# Shaping a Minibinder to an SRPBCC Family Protein

The target is an SRPBCC family protein from Pseudonocardiaceae: MADGEPLVEVSAVVTTSPEAVWARVLQVLRGAGTGYVTLEVDEVRRAAAIQGGWWYRGEWRVDAVGDGARLTHRVRNVARRGRWAVPLANRLFIGYRQRVEREFAAFVADLPG

The starting design is a 67-residue minibinder: GEKKKKLMEKIFEFMLEEIERDPLAIPDAKPAFEFLKSPDFKGLDPETKERLIKRYEEILEKVKKNQ

The two are predicted to dock like this:
């Protein structure tokens, strides 16, 4: 099964520098404040992920575009237990995609510059 | 229809079993239960919805007490 296909992908090009966007991503992810998730950080690629204990993996990546950046957020299904239920649960989450889109838009709006 | 309602109920029940078994699964399930609580959610009978929400909240309370 291709673990690379996301359930949700959102992206924005911003005028904020890649360094500043990346710093904000890390600030938010480290400030999440729960003991139930694992944080992965790759400083070289400016990629980070938050992974829950069941199915949720949220990924962030910052790429340079001119003087600004492209910020990409992907939500993936990584379930090992109850894998059969995940496609069905996606149909229940029509509002979930909109929630991710709204939260992403708010994050982008809060970037410096 | 009735088949969709039973399927939704089974999926929520599966999620309840997972978070009861392993609190590390709670973040993964939370958005679904937030949607279930939403006034816009119409996918289940009110009695079924109330029962699922009550079980969810009981599990969260139990986990908090064990911290």
């Amino acid at each position: 099964m291709a673990d690379g296909e996301p359930l949700v992908e959102v992206s924005a090009v911003v005028t904020t520098s890649p360094e500043a966007v990346w710093a904000r991503v890390l600030q938010v992810l480290r400030g999440a404040g729960t003991g139930y998730v694992t944080l992965e950080v790759d400083e070289v690629r400016r990629a980070a992920a938050i992974q829950g204990g069941w199915w949720y993996r949220g990924e962030w990546r910052v790429d340079a575009v001119g003087d600004g950046a492209r910020l990409t957020h992907r939500v993936r299904n990584v379930a090992r237990r109850g894998r059969w239920a995940v496609p069905l649960a996606n149909r229940l989450f029509i509002g979930y995609r909109q929630r991710v889109e709204r939260e992403f838009a708010a994050f982008v709006a809060d970037l410096p510059g | 229809g009735e088949k969709k309602k039973k399927l939704m109920e089974k999926i929520f029940e599966f999620m309840l079993e997972e978070i009861e078994r392993d609190p590390l699964a709670i973040p993964d399930a939370k958005p679904a239960f937030e949607f279930l609580k939403s006034p816009d959610f119409k996918g289940l009978d009110p009695e079924t919805k109330e029962r699922l929400i009550k079980r969810y909240e009981e599990i969260l309370e139990k986990v908090k007490k064990n911290q």

The site on the target is built largely from loops and neighbouring helices. The binder's first helix lies against target Trp54, Trp84, Leu88, Ala89 and Leu92, with Arg81 nearby. Its second helix meets target Tyr36 and Val37, the stretch from Gly52 to Tyr56, and Tyr96 and Arg99.

All structures and outcomes here are computed predictions, not laboratory measurements. Each design is made by editing the best design so far and is ranked against it.

## The first helix beside target Trp54 and Arg81

Design 1 changes glutamate 18 to phenylalanine and alanine 32 to leucine, which renders the binder less sticky toward the target in the prediction. Binder Glu18 starts in a salt bridge with target Arg81, while Ala32 has no consistent partner. The variant cannot be placed reliably, and the effects of the two edits cannot be separated. Neither is kept.

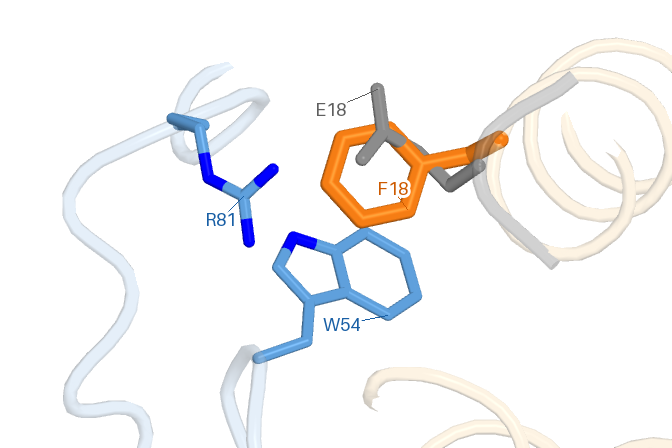
Glutamate 18 to phenylalanine is shown near target Trp54 and Arg81, with the old side chain gray, the new one orange and target residues blue. Here and below, any dashes link polar atoms that lie close in one sampled model; the text goes by what most predictions agree on, which may be fewer bonds.

Design 2, glutamate 18 to leucine, is a predicted improvement. Binder Leu18 gives up the salt bridge and rests against target Trp54, whose broad indole ring suits a nonpolar neighbour. Target Arg81 now pairs with binder Asp22 and is no longer close to the like charge of binder Arg21, while binder Phe14 also reaches target Ala85. The likely benefit is added hydrophobic packing without leaving the arginine unpaired. Leu18 is carried forward.

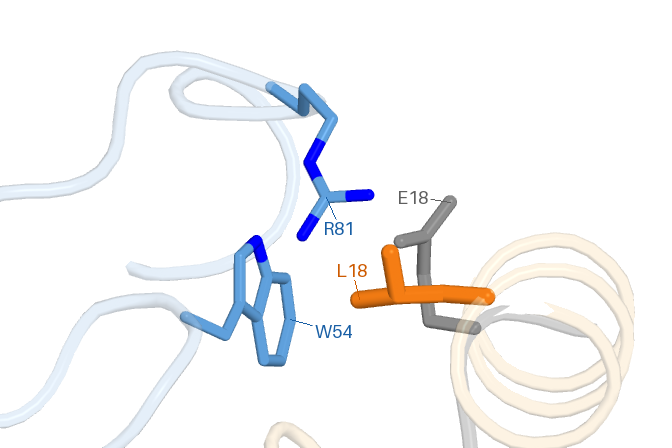
Glutamate 18 to leucine is shown with target Trp54 and Arg81.

Design 3, the phenylalanine 14 to leucine variant, is predicted to engage the target less strongly than the best design so far. The binder's aromatic ring spans target Trp54, Gly82, Trp84 and Ala85, whereas leucine reaches only Trp84 and is probably too small for the space. The salt bridge from binder Asp22 to target Arg81 also disappears. Phe14 stays.

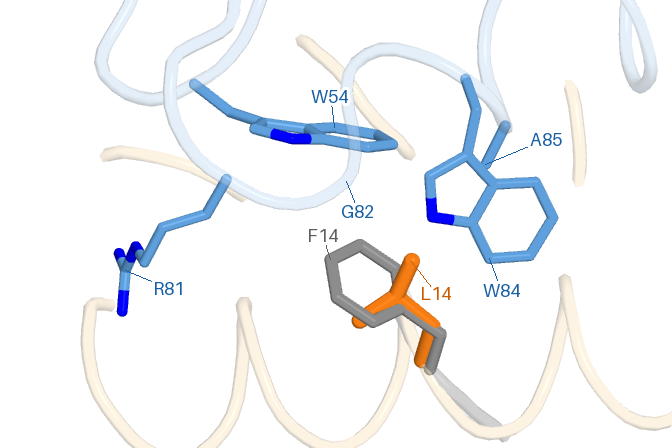
Phenylalanine 14 to leucine is shown among target Trp54, Gly82, Trp84 and Ala85.

Design 4 changes methionine 15 to isoleucine and leucine 18 to glutamate, and is expected to make the binder less sticky. Either side chain at position 15 touches target Trp54. Binder Glu18, however, trades its packing on that ring for the salt bridge to target Arg81, which loses binder Asp22 and again lies near binder Arg21. This reversal of design 2 plausibly contributes, although the pair does not isolate it. Both edits are dropped.

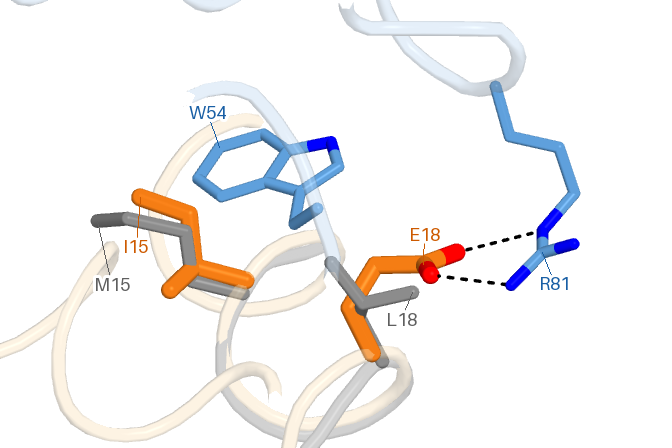
Methionine 15 to isoleucine and leucine 18 to glutamate are shown with target Trp54 and Arg81.

## The target loops around Gly53, Tyr36 and Phe93

Design 5, aspartate 28 to threonine, is a large predicted impairment. From the binder's second helix, Asp28 nestles against target Gly52 and Trp54 to Tyr56, and hydrogen-bonds to the backbone of Gly53, Trp54, Trp55 and Tyr56. A carboxylate is well suited to accepting bonds from a run of backbone amides. Neutral, branched threonine probably cannot do the same, and no dependable bound arrangement emerges. Asp28 is retained.

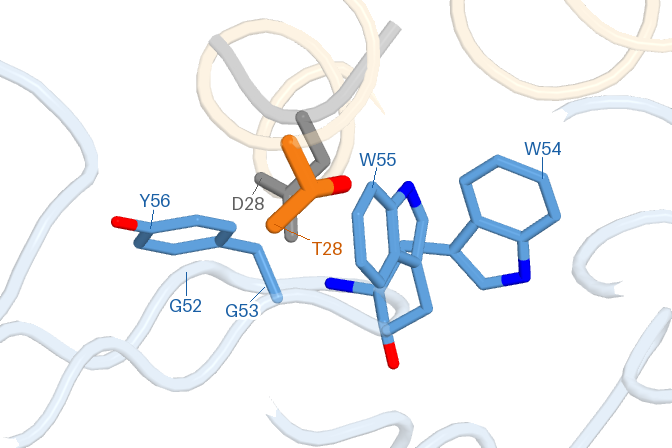
Aspartate 28 to threonine is shown beside target Gly52 through Tyr56.

Design 6, with phenylalanine 12 to tryptophan and alanine 29 to methionine, is predicted to engage the target far less strongly. Before the edits, binder Phe12 lies against target Phe93, and binder Ala29 just grazes target Trp54. Either larger side chain might crowd the interface, but the variant's placement is too uncertain to tell. Both are discarded.

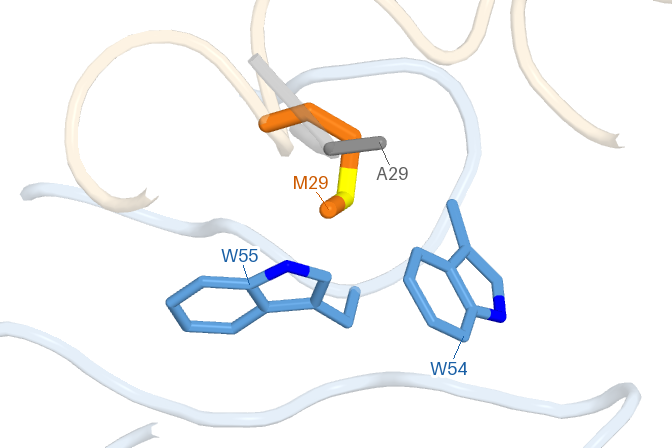
Alanine 29 to methionine is shown near target Trp54 and Trp55.

Design 7 changes methionine 8 to isoleucine and leucine 24 to proline, making the binder stickier in the prediction. The contacts do not explain the gain. Binder position 8 still touches target Leu92 and Phe93, and position 24 still meets target Tyr36 and shares a backbone hydrogen bond with Gly53. Proline may steady the start of the second helix, but the credit could belong to either edit. Both are carried forward.

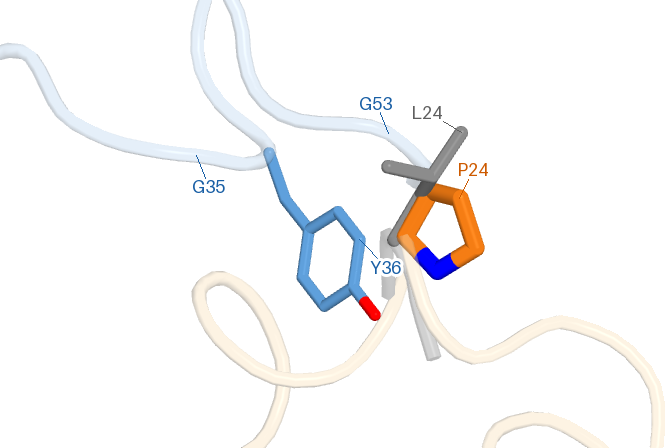
Leucine 24 to proline is shown with target Gly35, Tyr36 and Gly53.

Design 8, proline 23 to valine with alanine 32 to tyrosine, is a computed impairment. Binder Val23 keeps the contact with target Tyr36. Where binder Ala32 only brushes target Ile94, tyrosine reaches Trp55, Ala89, Asn90 and Phe93 and hydrogen-bonds to Asn90. These added contacts do not account for the result, and they show that touching more of the target need not improve a design. Neither edit is kept.

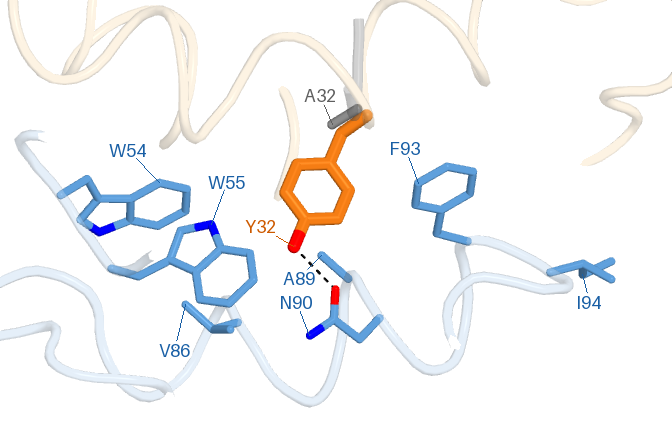
Alanine 32 to tyrosine is shown among target Trp55, Ala89, Asn90, Phe93 and Ile94.

Design 9, with arginine 21 to tyrosine and aspartate 28 to leucine, is expected to bind far more weakly than the best design so far. The binder settles in a different orientation. Its Leu28 lies against target Phe93, Gly95, Tyr96 and Arg99, and its position 21, previously without a stable partner, meets target Val37, Ile50, Gly52 and Tyr56. Losing the aspartate's hydrogen bonds may release the original arrangement, though the tyrosine could contribute. Both edits are dropped.

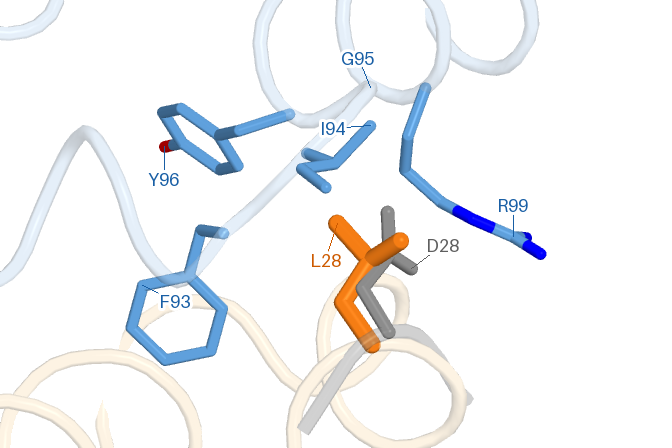
Aspartate 28 to leucine is shown near target Phe93, Gly95, Tyr96 and Arg99, with the old binder laid onto the new pose.

## Side chains and backbone around target Trp54

Design 10 changes phenylalanine 14 to valine and leaves the binder less sticky in the prediction. Valine keeps target Trp84 but loses Trp54 and Gly82. Elsewhere, binder Leu18 gains contact with target Arg81, and binder Lys4 leaves target Leu92. As with leucine, a smaller aliphatic group seems unable to bridge the two tryptophans, so Phe14 remains.

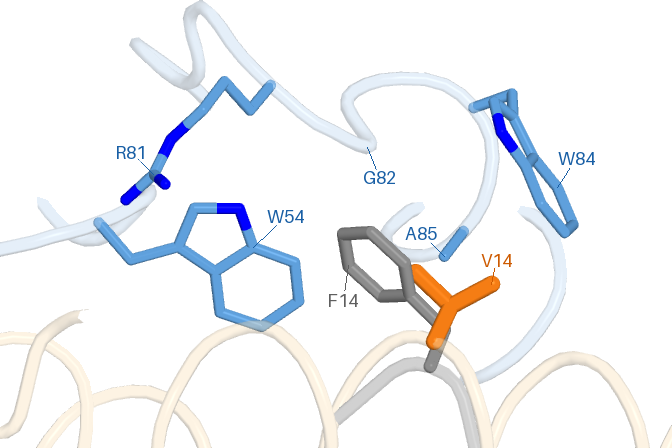
Phenylalanine 14 to valine is shown among target Trp54, Gly82, Trp84 and Ala85.

Design 11, leucine 18 to glutamine, is a large computed impairment. Binder Gln18 loses target Trp54 and only skims Arg81. Polar but uncharged, it apparently offers neither leucine's packing nor glutamate's salt bridge. Leu18 stays.

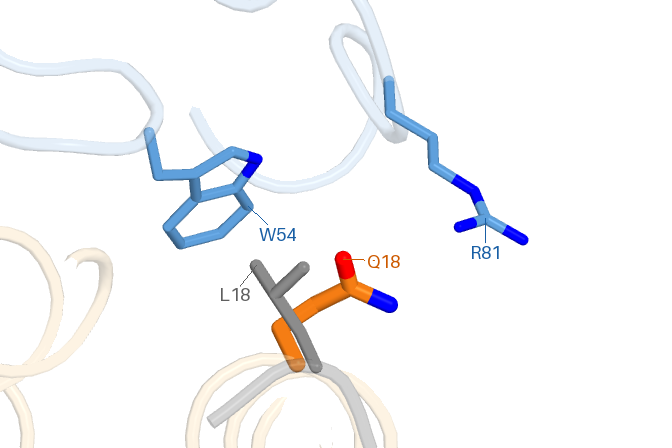
Leucine 18 to glutamine is shown with target Trp54 and Arg81.

Design 12, the aspartate 28 to glutamate variant, is predicted to engage the target far less strongly. Binder Glu28 still bonds to the target backbone from Gly53 to Tyr56, but the hydrogen bond from its own backbone to Trp55 is gone. Binder Pro31 and Ala32 gain target Ile94 and Phe93 respectively, while binder Lys4, Leu7 and Ile8 all lose target Leu92. The extra methylene group appears to shift the binder, suggesting that length matters as well as charge. The edit is rejected.

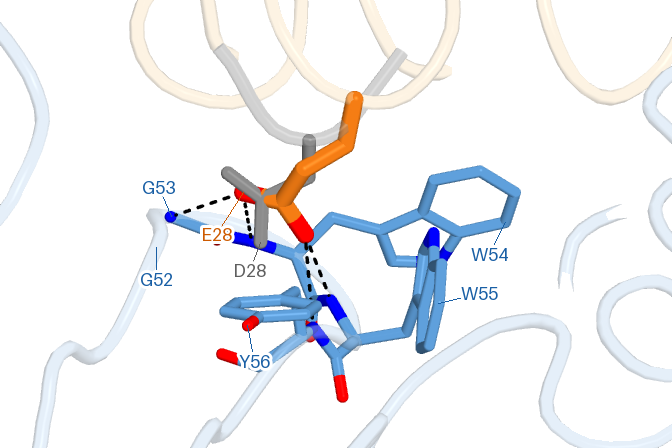
Aspartate 28 to glutamate is shown beside target Gly52 through Tyr56.

## Both helices between target Trp54 and Phe93

Design 13, phenylalanine 12 to isoleucine with proline 23 to leucine, is a predicted impairment. The new residues keep their respective target partners, Phe93 and Tyr36, and binder Ala32 gains target Phe93, so the contacts give no clear cause. Losing either aromatic packing or proline's rigidity could matter. Neither edit is kept.

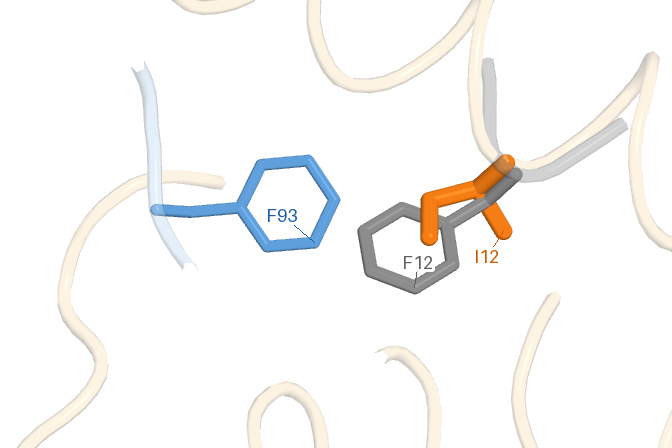
Phenylalanine 12 to isoleucine is shown with target Phe93.

Design 14 changes aspartate 28 to tyrosine and is expected to render the binder far less sticky. The variant has no reliable position on the target. A bulky phenol probably cannot fit where the small carboxylate meets the target backbone, and Asp28 is retained.

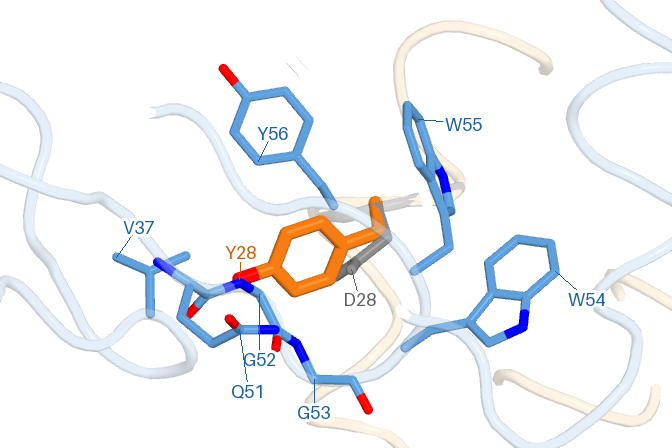
Aspartate 28 to tyrosine is shown near target Val37 and Gln51 through Tyr56, with the variant laid onto the earlier design's pose.

Design 15, the methionine 15 to isoleucine variant, is predicted to engage the target less strongly, showing that this half of design 4 can carry a cost alone. Binder Ile15 still touches target Trp54. Elsewhere, binder Phe35 loses target Ile94, and binder Glu34 gains a salt bridge to target Arg99. Flexible methionine may follow the indole surface better than branched isoleucine does. Met15 stays.

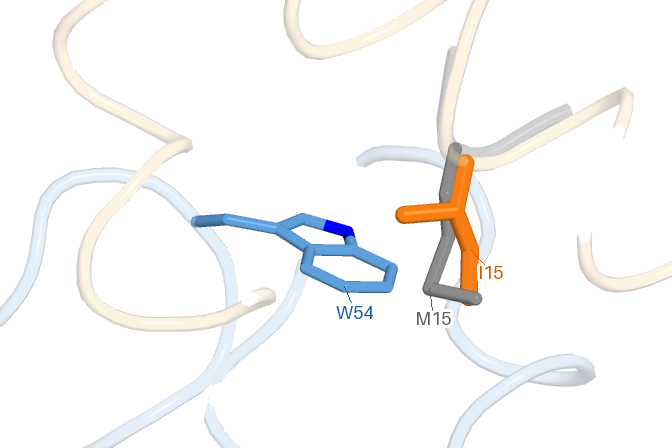
Methionine 15 to isoleucine is shown with target Trp54.

Design 16 changes alanine 25 to tyrosine, making the binder much less sticky in the prediction. Binder Ala25, early in the second helix, lightly touches target Gly53 and Trp54. There is probably no room for a ring here, although the variant gives no trustworthy complex to inspect. The edit is dropped.

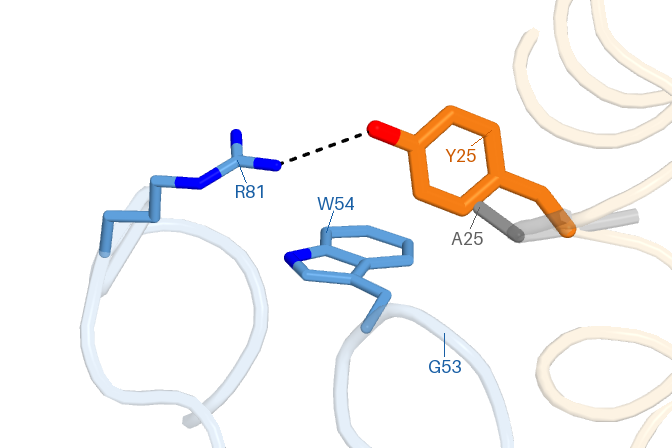
Alanine 25 to tyrosine is shown near target Gly53, Trp54 and Arg81.

Design 17, phenylalanine 35 to lysine, is a predicted improvement. Binder Phe35 touches target Phe93 and Ile94. Lysine keeps only Phe93, but its neighbour on the second helix, Glu34, gains a salt bridge to target Arg99. Lysine's hydrocarbon stem may supply enough packing while its charged tip faces water. The salt bridge may help, although it also appears in design 15 without a net gain. Lys35 is kept.

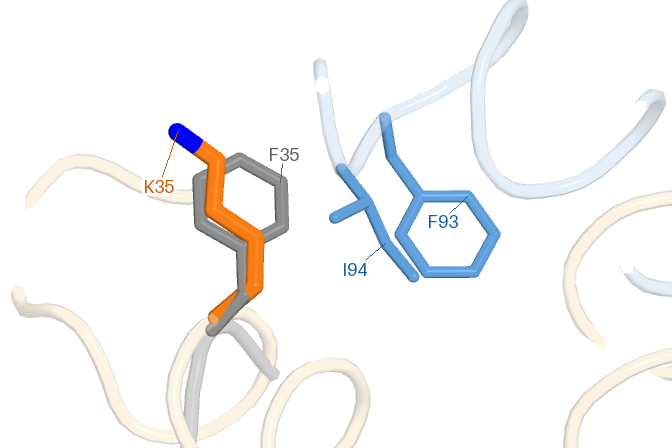
Phenylalanine 35 to lysine is shown with target Phe93 and Ile94.

## The whole interface

Design 17 is the best of the series, and its confidently predicted interface ranks far above that of the start. It combines methionine 8 to isoleucine, glutamate 18 to leucine, leucine 24 to proline and phenylalanine 35 to lysine.

Its sequence is: GEKKKKLIEKIFEFMLELIERDPPAIPDAKPAFEKLKSPDFKGLDPETKERLIKRYEEILEKVKKNQ

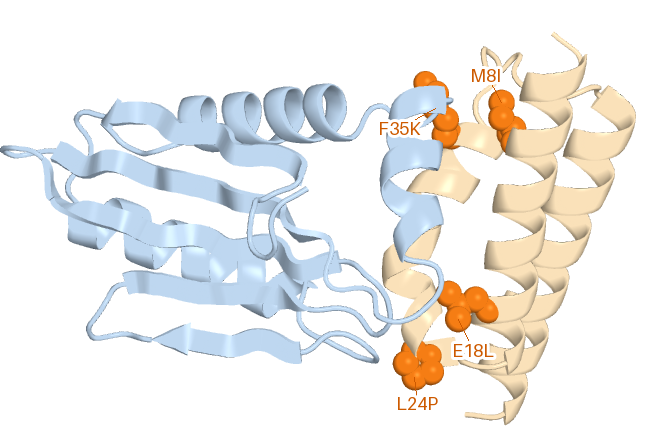
The final complex is shown with the target pale blue, the binder pale orange and the side chains that differ from the start as orange spheres.

Above all, the predictions favor aspartate at binder position 28, where a short carboxylate meets the target backbone from Gly53 to Tyr56. Around target Trp54 they favor nonpolar binder side chains: an aromatic ring at 14, flexible methionine at 15, leucine at 18 and small alanine at 25. Binder Ile8 and Pro24 are favored as a pair, and lysine is preferred to phenylalanine at 35. The best design also keeps its Phe12 against target Phe93 and its Pro23 against target Tyr36, while its acidic Asp22 and Glu34 pair with target Arg81 and Arg99.

The predictions disfavor replacing binder Asp28, even with glutamate, as well as shrinking position 14, placing isoleucine at 15, making 18 polar or adding bulk at 25. Larger residues at 29 and 32 also call for caution, although they appear only alongside other edits.